Target, a bacterial polymer-forming cytoskeletal protein: MWGNKKKVSKSINSLIGHETKIIGDMDFSGGLLVDGKIIGNVTANDDETAMITINEHGYIQGEIQIPNVIINGTVEGSIYTNNHIELAKNARIHGNVYYNIIEMANGAEVNGKLVHVTENDVPESLDSTVMPACLENPDKDPEN

Starting nanobody: EVQLVESGGGLVQAGGSLRLSCVASGIIIEDETLAWYRQPPGNERDWVATIVGDFTVYADSVKGRFTVSRDNAKNTLYLQMNSLEPEDTATYYCWDMDKDIWGQGTLVTVSS

The two are predicted to dock like this:
């Protein structure tokens, strides 16, 4: 059928409430809203439109590898996004942010490095030598 | 009454290893969320690693080199640090996240 341009998911498919603490690594799809605590790594391996929103009481200690990220709470660890990150007024990040597109509101704090990454940073030699580990993903650069 | 006491810090050459201990008294650490932090000279405290039960999670800068563990019989938290680098120089603290209790810290200096 005809379809509009694909957009970042705005639907909330999963919710971690204020009184909830999750211990362990998570993989999700769609939209995840975090207003509680996650101790572990968070990924969205099979969904390029996935979004995590970390609300004011949300707290994550671990690594975040998600294409679309909105932060209005606290992250201790590194954030890897290959599309878009928004840092809202109450954002507190202690770690490095690897981003393609970033928006920062007044009041947001990052205590670490902001590193712009592009799709063409990824060499094809896989596995052991180059870090295919978790660091970066190629952007969809139409040119190179 | 409740105390966390770190020990095992010292001077070590780059590439070396060191094991830190954090002995707890006044609490039982078995079910607690416990973390190691470090404060490099002139900088804020940085998260290093967290252990909850059998689950562990590490900051990127220490993955593969550091291992956090716990001995419940000794009520003690450990941090095994291998392949040390000068950037690992810091005062290391243990923290009980559930009770918001910090130890006093133990200094680790890594010389080049």
């Amino acid at each position: 059928m005809w379809g509009n341009k694909k957009k970042v998911s705005k639907s909330i498919n999963s919710l971690i409430g204020h009184e909830t603490k999750i211990i362990g690594d998570m993989d999700f799809s769609g939209g995840l809203l975090v207003d509680g605590k996650i101790i572990g790594n968070v990924t969205a391996n099979d969904d390029e439109t996935a979004m995590i929103t970390i609300n004011e009481h949300g707290y994550i200690q671990g690594e975040i590898q998600i294409p679309n990220v909105i932060i209005n709470g606290t992250v201790e660890g590194s954030i890897y996004t290959n599309n878009h990150i928004e840092l809202a007024k109450n954002a507190r990040i202690h770690g490095n942010v690897y981003y393609n597109i970033i928006e920062m509101a007044n009041g947001a704090e990052v205590n670490g490095k902001l590193v712009h990454v592009t799709e063409n940073d990824v060499p094809e030699s896989l596995d052991s030598t180059v870090m295919p580990a978790c660091l970066e993903n190629p952007d969809k650069d139409p040119e190179n | 009454e409740v105390q966390l006491v770190e020990s095992g810090g010292g001077l070590v050459q780059a590439g070396g290893s060191l094991r830190l201990s954090c002995v707890a008294s006044g609490i039982i650490i078995e079910d607690e969320t416990l973390a190691w932090y470090r404060q490099p000279p002139g900088n804020e405290r940085d998260w290093v690693a967290t252990i909850v039960g059998d689950f562990t999670v590490y900051a990127d800068s220490v993955k593969g080199r550091f291992t956090v563990s716990r001995d419940n019989a000794k009520n003690t938290l450990y941090l095994q640090m291998n392949s040390l680098e000068p950037e690992d120089t810091a005062t290391y603290y243990c923290w009980d996240m559930d009770k918001d209790i910090w130890g006093q810290g133990t200094l680790v200096t890594v010389s080049s």

The site lies mostly on the target's strands. Residues are numbered sequentially along each chain, not by an antibody scheme. At the start, the binder's CDR2 rests on target Ile23 through Gly40 at scattered points, while CDR1 and CDR3 both reach target Lys21. From the binder's framework, Tyr37 and Trp47 meet target Gln61 and Glu76, and Lys63 pairs with target Glu63.

All structures and binding effects described here are computed, and none is measured. Each trial makes one binder mutation in the incumbent, the best design so far, and is compared with it.

Modeling suggests that with Phe55Asn, in CDR2, the binder loses much of its affinity. The phenylalanine lies against target Ile23, Gly24, Asp25, Ile39 and Gly40, whereas the variant finds no reliable pose. Glycines leave backbone exposed for a flat ring to cover, and a small polar amide probably cannot take over that job.

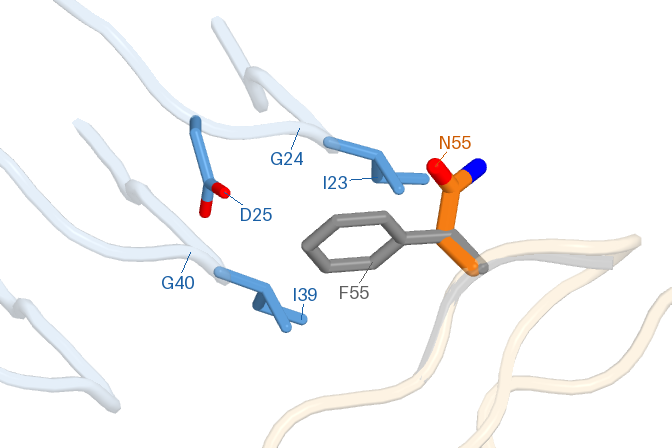
Phe55Asn on the earlier pose near Ile23, Gly24, Asp25, Ile39 and Gly40, with the old side chain gray, the new one orange and target residues blue. These views use one predicted model apiece and draw its polar contacts as dashes; the text follows the consensus of the predictions, so the two can differ.

I'd call Met97Val, in CDR3, a heavy loser for predicted binding. Methionine rests against target Tyr59, and with valine the complex cannot be placed with confidence. Both are hydrophobic, so the shorter reach or stiffer, branched shape of valine may be the problem.

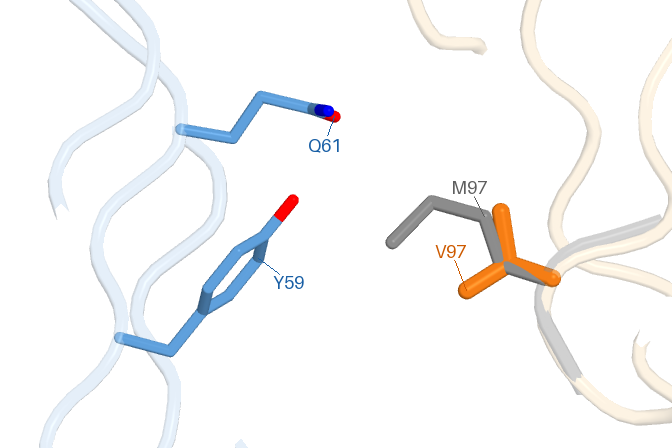
Met97Val on the earlier pose, with target Tyr59 and Gln61.

Taken on its own, Thr33Glu in CDR1 appears to favor binding in the model. Threonine hydrogen-bonds to target Lys21, while glutamate lies along the lysine and forms a salt bridge with it. The added charge pairing plausibly outweighs the accompanying loss of contact between binder Met97 and target Tyr59. This variant becomes the incumbent.

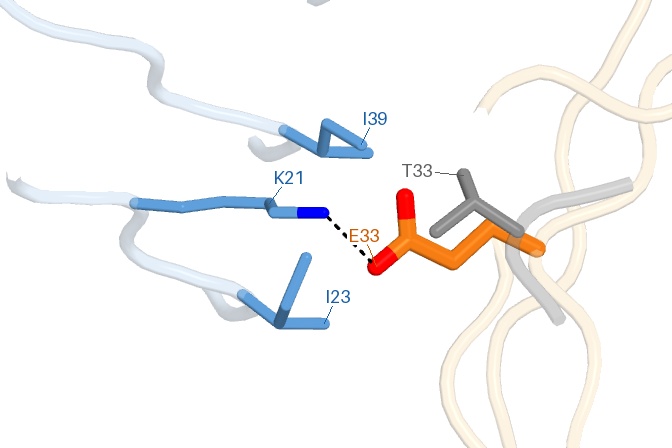
Thr33Glu with target Lys21, Ile23 and Ile39.

Think of Phe55Tyr as an upgrade to predicted binding. The ring still covers target Ile23, Gly24, Asp25 and Gly40, though the pose shifts and it leaves Ile39. Tyrosine also hydrogen-bonds to target Asp25, so the gain likely comes from adding a polar anchor while keeping the aromatic face. The incumbent now carries Glu33 and Tyr55.

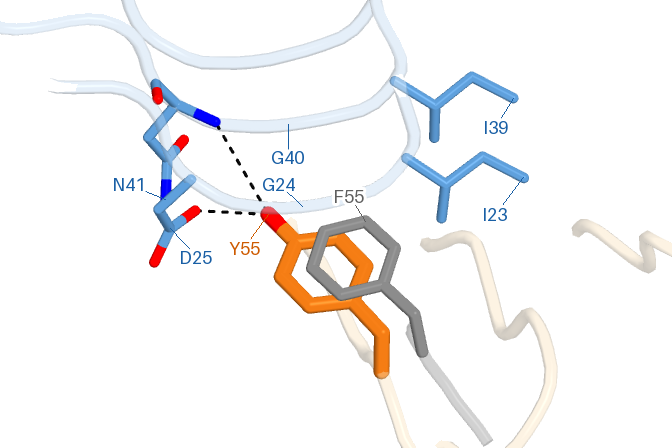
Phe55Tyr with target Ile23, Gly24, Asp25, Ile39, Gly40 and Asn41.

With Asp98Gly in CDR3, the modeled affinity falls steeply. Aspartate makes a second salt bridge to target Lys21; glycine holds no lasting contact, and the binder moves. Glu33 alone seems insufficient here, although glycine may also loosen the loop.

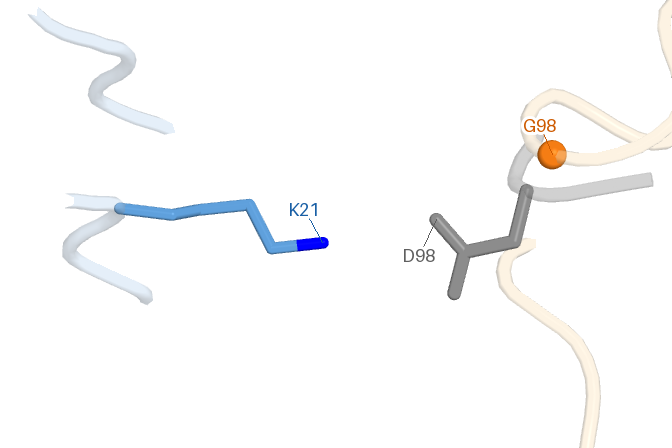
Asp98Gly with target Lys21.

I'd expect Thr50Asp, in CDR2, to be a big loser for binding. Threonine hydrogen-bonds to target Gln61, and the aspartate variant has no dependable pose. Aspartate can accept hydrogen bonds too, but burying its charge near target Ile39 is probably costly.

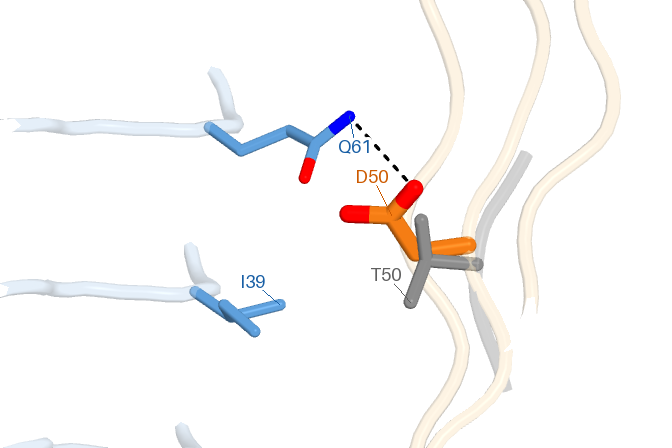
Thr50Asp with target Ile39 and Gln61.

By itself, Ile29Leu in CDR1 looks binding-neutral in the prediction. Neither side chain keeps steady contact with the target, which may explain why the swap matters little despite a shift in pose. The incumbent keeps Ile29.

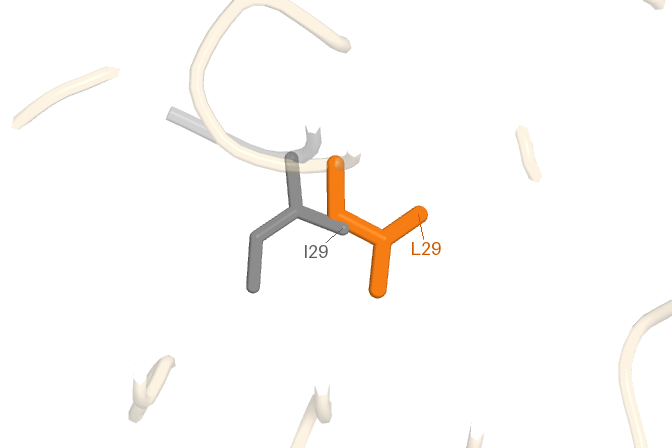
Ile29Leu, with no target residue close enough to draw.

Count Tyr55Leu as a major downgrade to computed binding. The ring over target Gly24 and Gly40 is gone, along with the donor for Asp25, and no convincing pose emerges. Hydrophobicity alone seems inadequate, perhaps because branched leucine cannot lie flat.

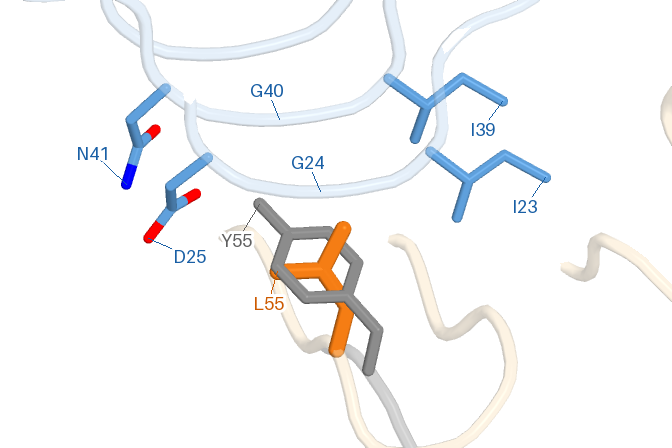
Tyr55Leu with target Ile23, Gly24, Asp25, Ile39, Gly40 and Asn41.

Modeling suggests that after Lys99Arg, in CDR3, the binder retains about the same affinity. Both residues are positive, and neither holds on to the target. As the pose shifts, binder Asp60 settles against target Ser78 and binder Glu33 stops packing along Lys21, with no evident net effect. Lys99 stays.

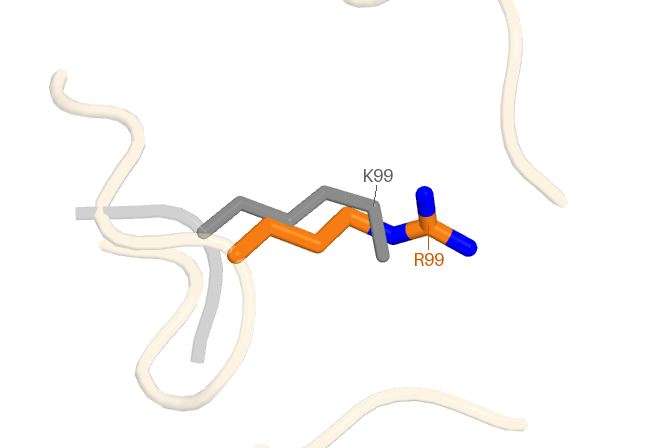
Lys99Arg, with no target residue within drawing range.

I'd call Tyr55Arg a loser for predicted binding, by a wide margin. Arginine touches target Ile23 and hydrogen-bonds to its backbone, but gives up Gly24, Asp25 and Gly40, and makes no salt bridge with Asp25. The pose shifts, so that binder Trp47 leaves target Glu76 and Gly77, and binder Asp60 loses its hydrogen bond to target Tyr80. The ring at 55 may therefore help seat the framework as well.

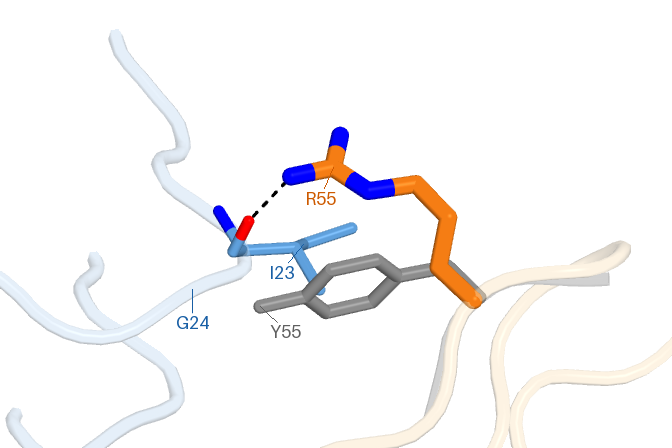
Tyr55Arg with target Ile23 and Gly24, the old binder laid onto the new pose.

Taken alone, Val57Asp in CDR2 is predicted to disfavor binding strongly. Valine only grazes target Ile39, Gly40, Asn41, Gln61 and Gly62, yet the variant yields no trustworthy pose. A carboxylate here might have to shed water without gaining a partner, and could be repelled by target Glu63.

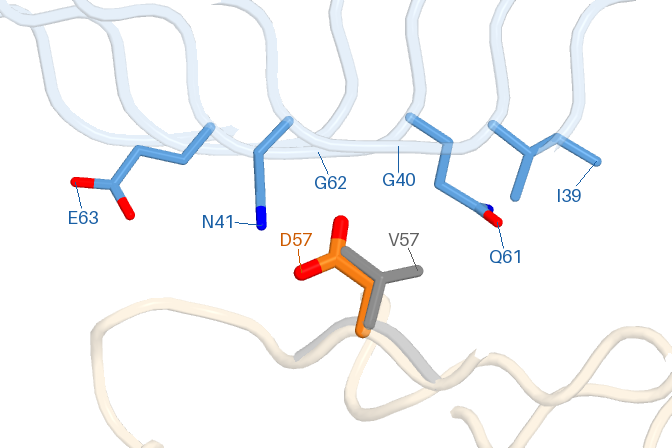
Val57Asp on the earlier pose, with target Ile39, Gly40, Asn41, Gln61, Gly62 and Glu63.

Think of Tyr55Pro as a severe downgrade to modeled binding. Tyrosine's contacts with target Ile23, Gly24, Asp25 and Gly40 give way to an uncertain pose. Proline's ring is small and not aromatic, and it may also distort CDR2.

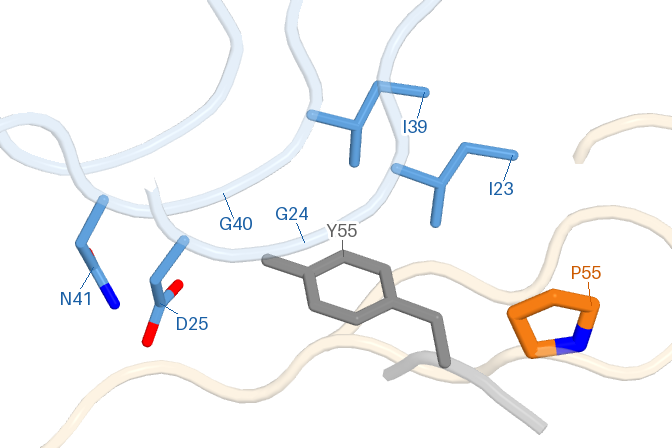
Tyr55Pro with target Ile23, Gly24, Asp25, Ile39, Gly40 and Asn41.

Upon Thr50Tyr, the binder is predicted to lose a great deal of affinity. Threonine's hydrogen bond to target Gln61 has no identifiable replacement, since the variant does not dock reliably. Tyrosine keeps a hydroxyl but is probably too bulky. With the aspartate result, this suggests a need for something both small and uncharged.

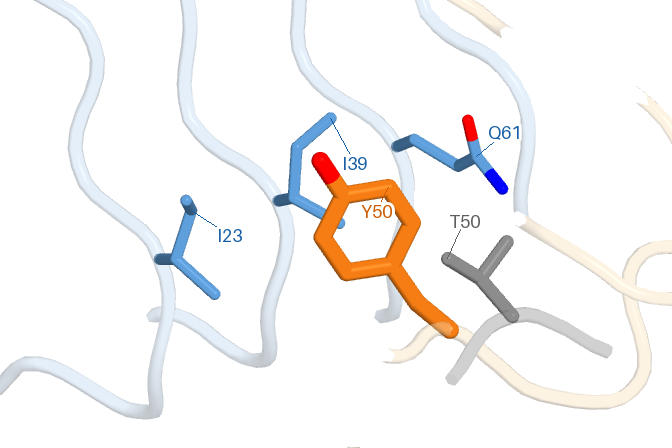
Thr50Tyr with target Ile23, Ile39 and Gln61.

I'd rate Tyr55Met a substantial loser for computed binding. Methionine is long and nonpolar, but no credible pose results. Like leucine, it presumably lacks the broad, rigid face that tyrosine presents to target Gly24 and Gly40.

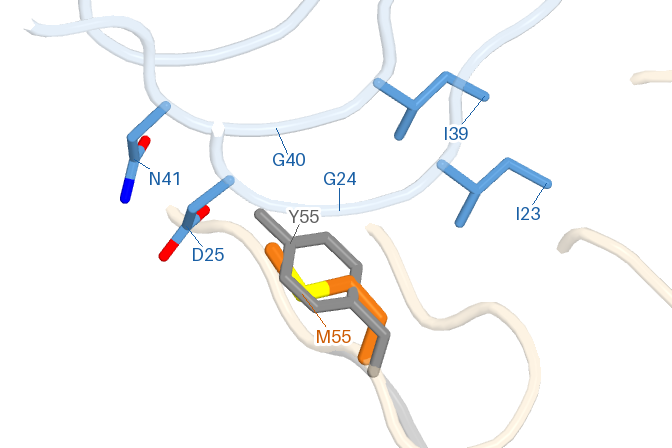
Tyr55Met with target Ile23, Gly24, Asp25, Ile39, Gly40 and Asn41.

On its own, Tyr55Asp appears to disfavor binding sharply in the model. The binder adopts a different pose, in which aspartate merely brushes target Ile23. Beyond losing the ring, the mutation replaces a donor to target Asp25 with a like charge, which may add to the damage.

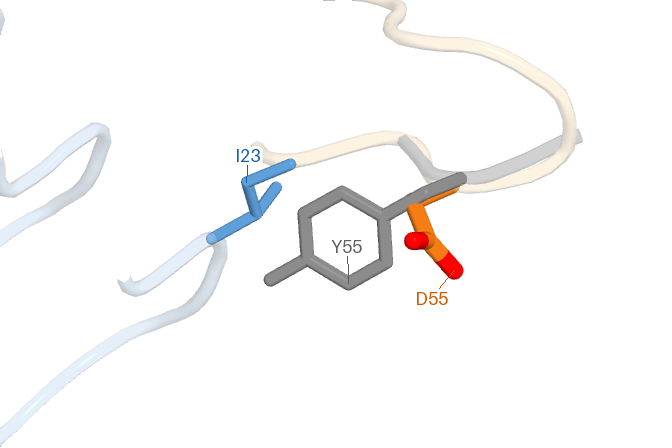
Tyr55Asp with target Ile23, the old binder laid onto the new pose.

Regard Glu33Ala as a large downgrade to expected binding. Glutamate's salt bridge and packing with target Lys21 vanish, and alanine makes no stable contact. In the shifted pose binder Trp47 gains a hydrogen bond to target Gln61, which evidently does not compensate. Across alanine, threonine and glutamate, the predictions seem to follow how well position 33 engages the lysine.

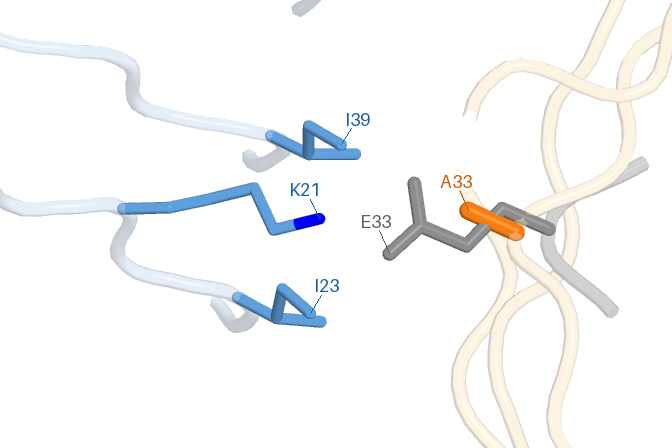
Glu33Ala with target Lys21, Ile23 and Ile39.

The best design overall carries Thr33Glu and Phe55Tyr. It is predicted to bind better than the starting nanobody, with moderate confidence in its interface.

Final nanobody: EVQLVESGGGLVQAGGSLRLSCVASGIIIEDEELAWYRQPPGNERDWVATIVGDYTVYADSVKGRFTVSRDNAKNTLYLQMNSLEPEDTATYYCWDMDKDIWGQGTLVTVSS

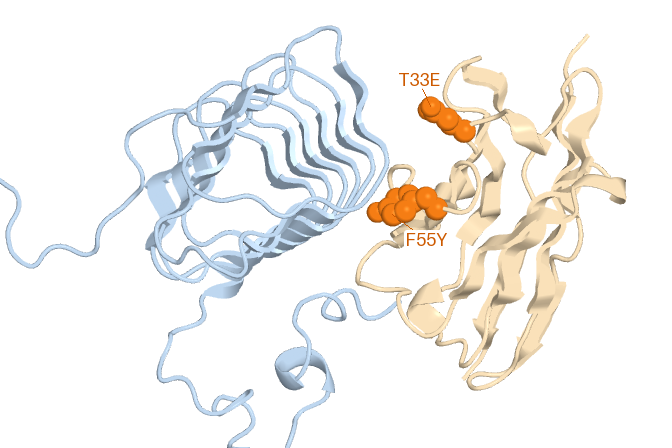
The final complex, with the target pale blue, the binder pale orange and the side chains that differ from the start as orange spheres.

For this target, the predictions favor an aromatic ring at binder position 55 over target Ile23, Gly24 and Gly40, preferably tyrosine, which also hydrogen-bonds to Asp25. They favor two acids, binder Glu33 and Asp98, on target Lys21. Small, uncharged residues suit binder positions 50 and 57, with Thr50 bonding to target Gln61. Methionine is preferred to valine at 97, where it ends up against target Ile39.

Binder Tyr37, Trp47, Val52, Asp60, Lys63 and Glu85 also contact the target in the final model, the last two through salt bridges to target Glu63 and Lys140. None is mutated here, so their importance is untested, as is the cost of binder Asp60 lying close to target Glu63. Conservative swaps at 29 and 99 make little predicted difference. The changes to avoid, on these predictions, are a nonaromatic residue at 55, aspartate at 50 or 57, a bulky ring at 50, and stripping away either acid that faces Lys21.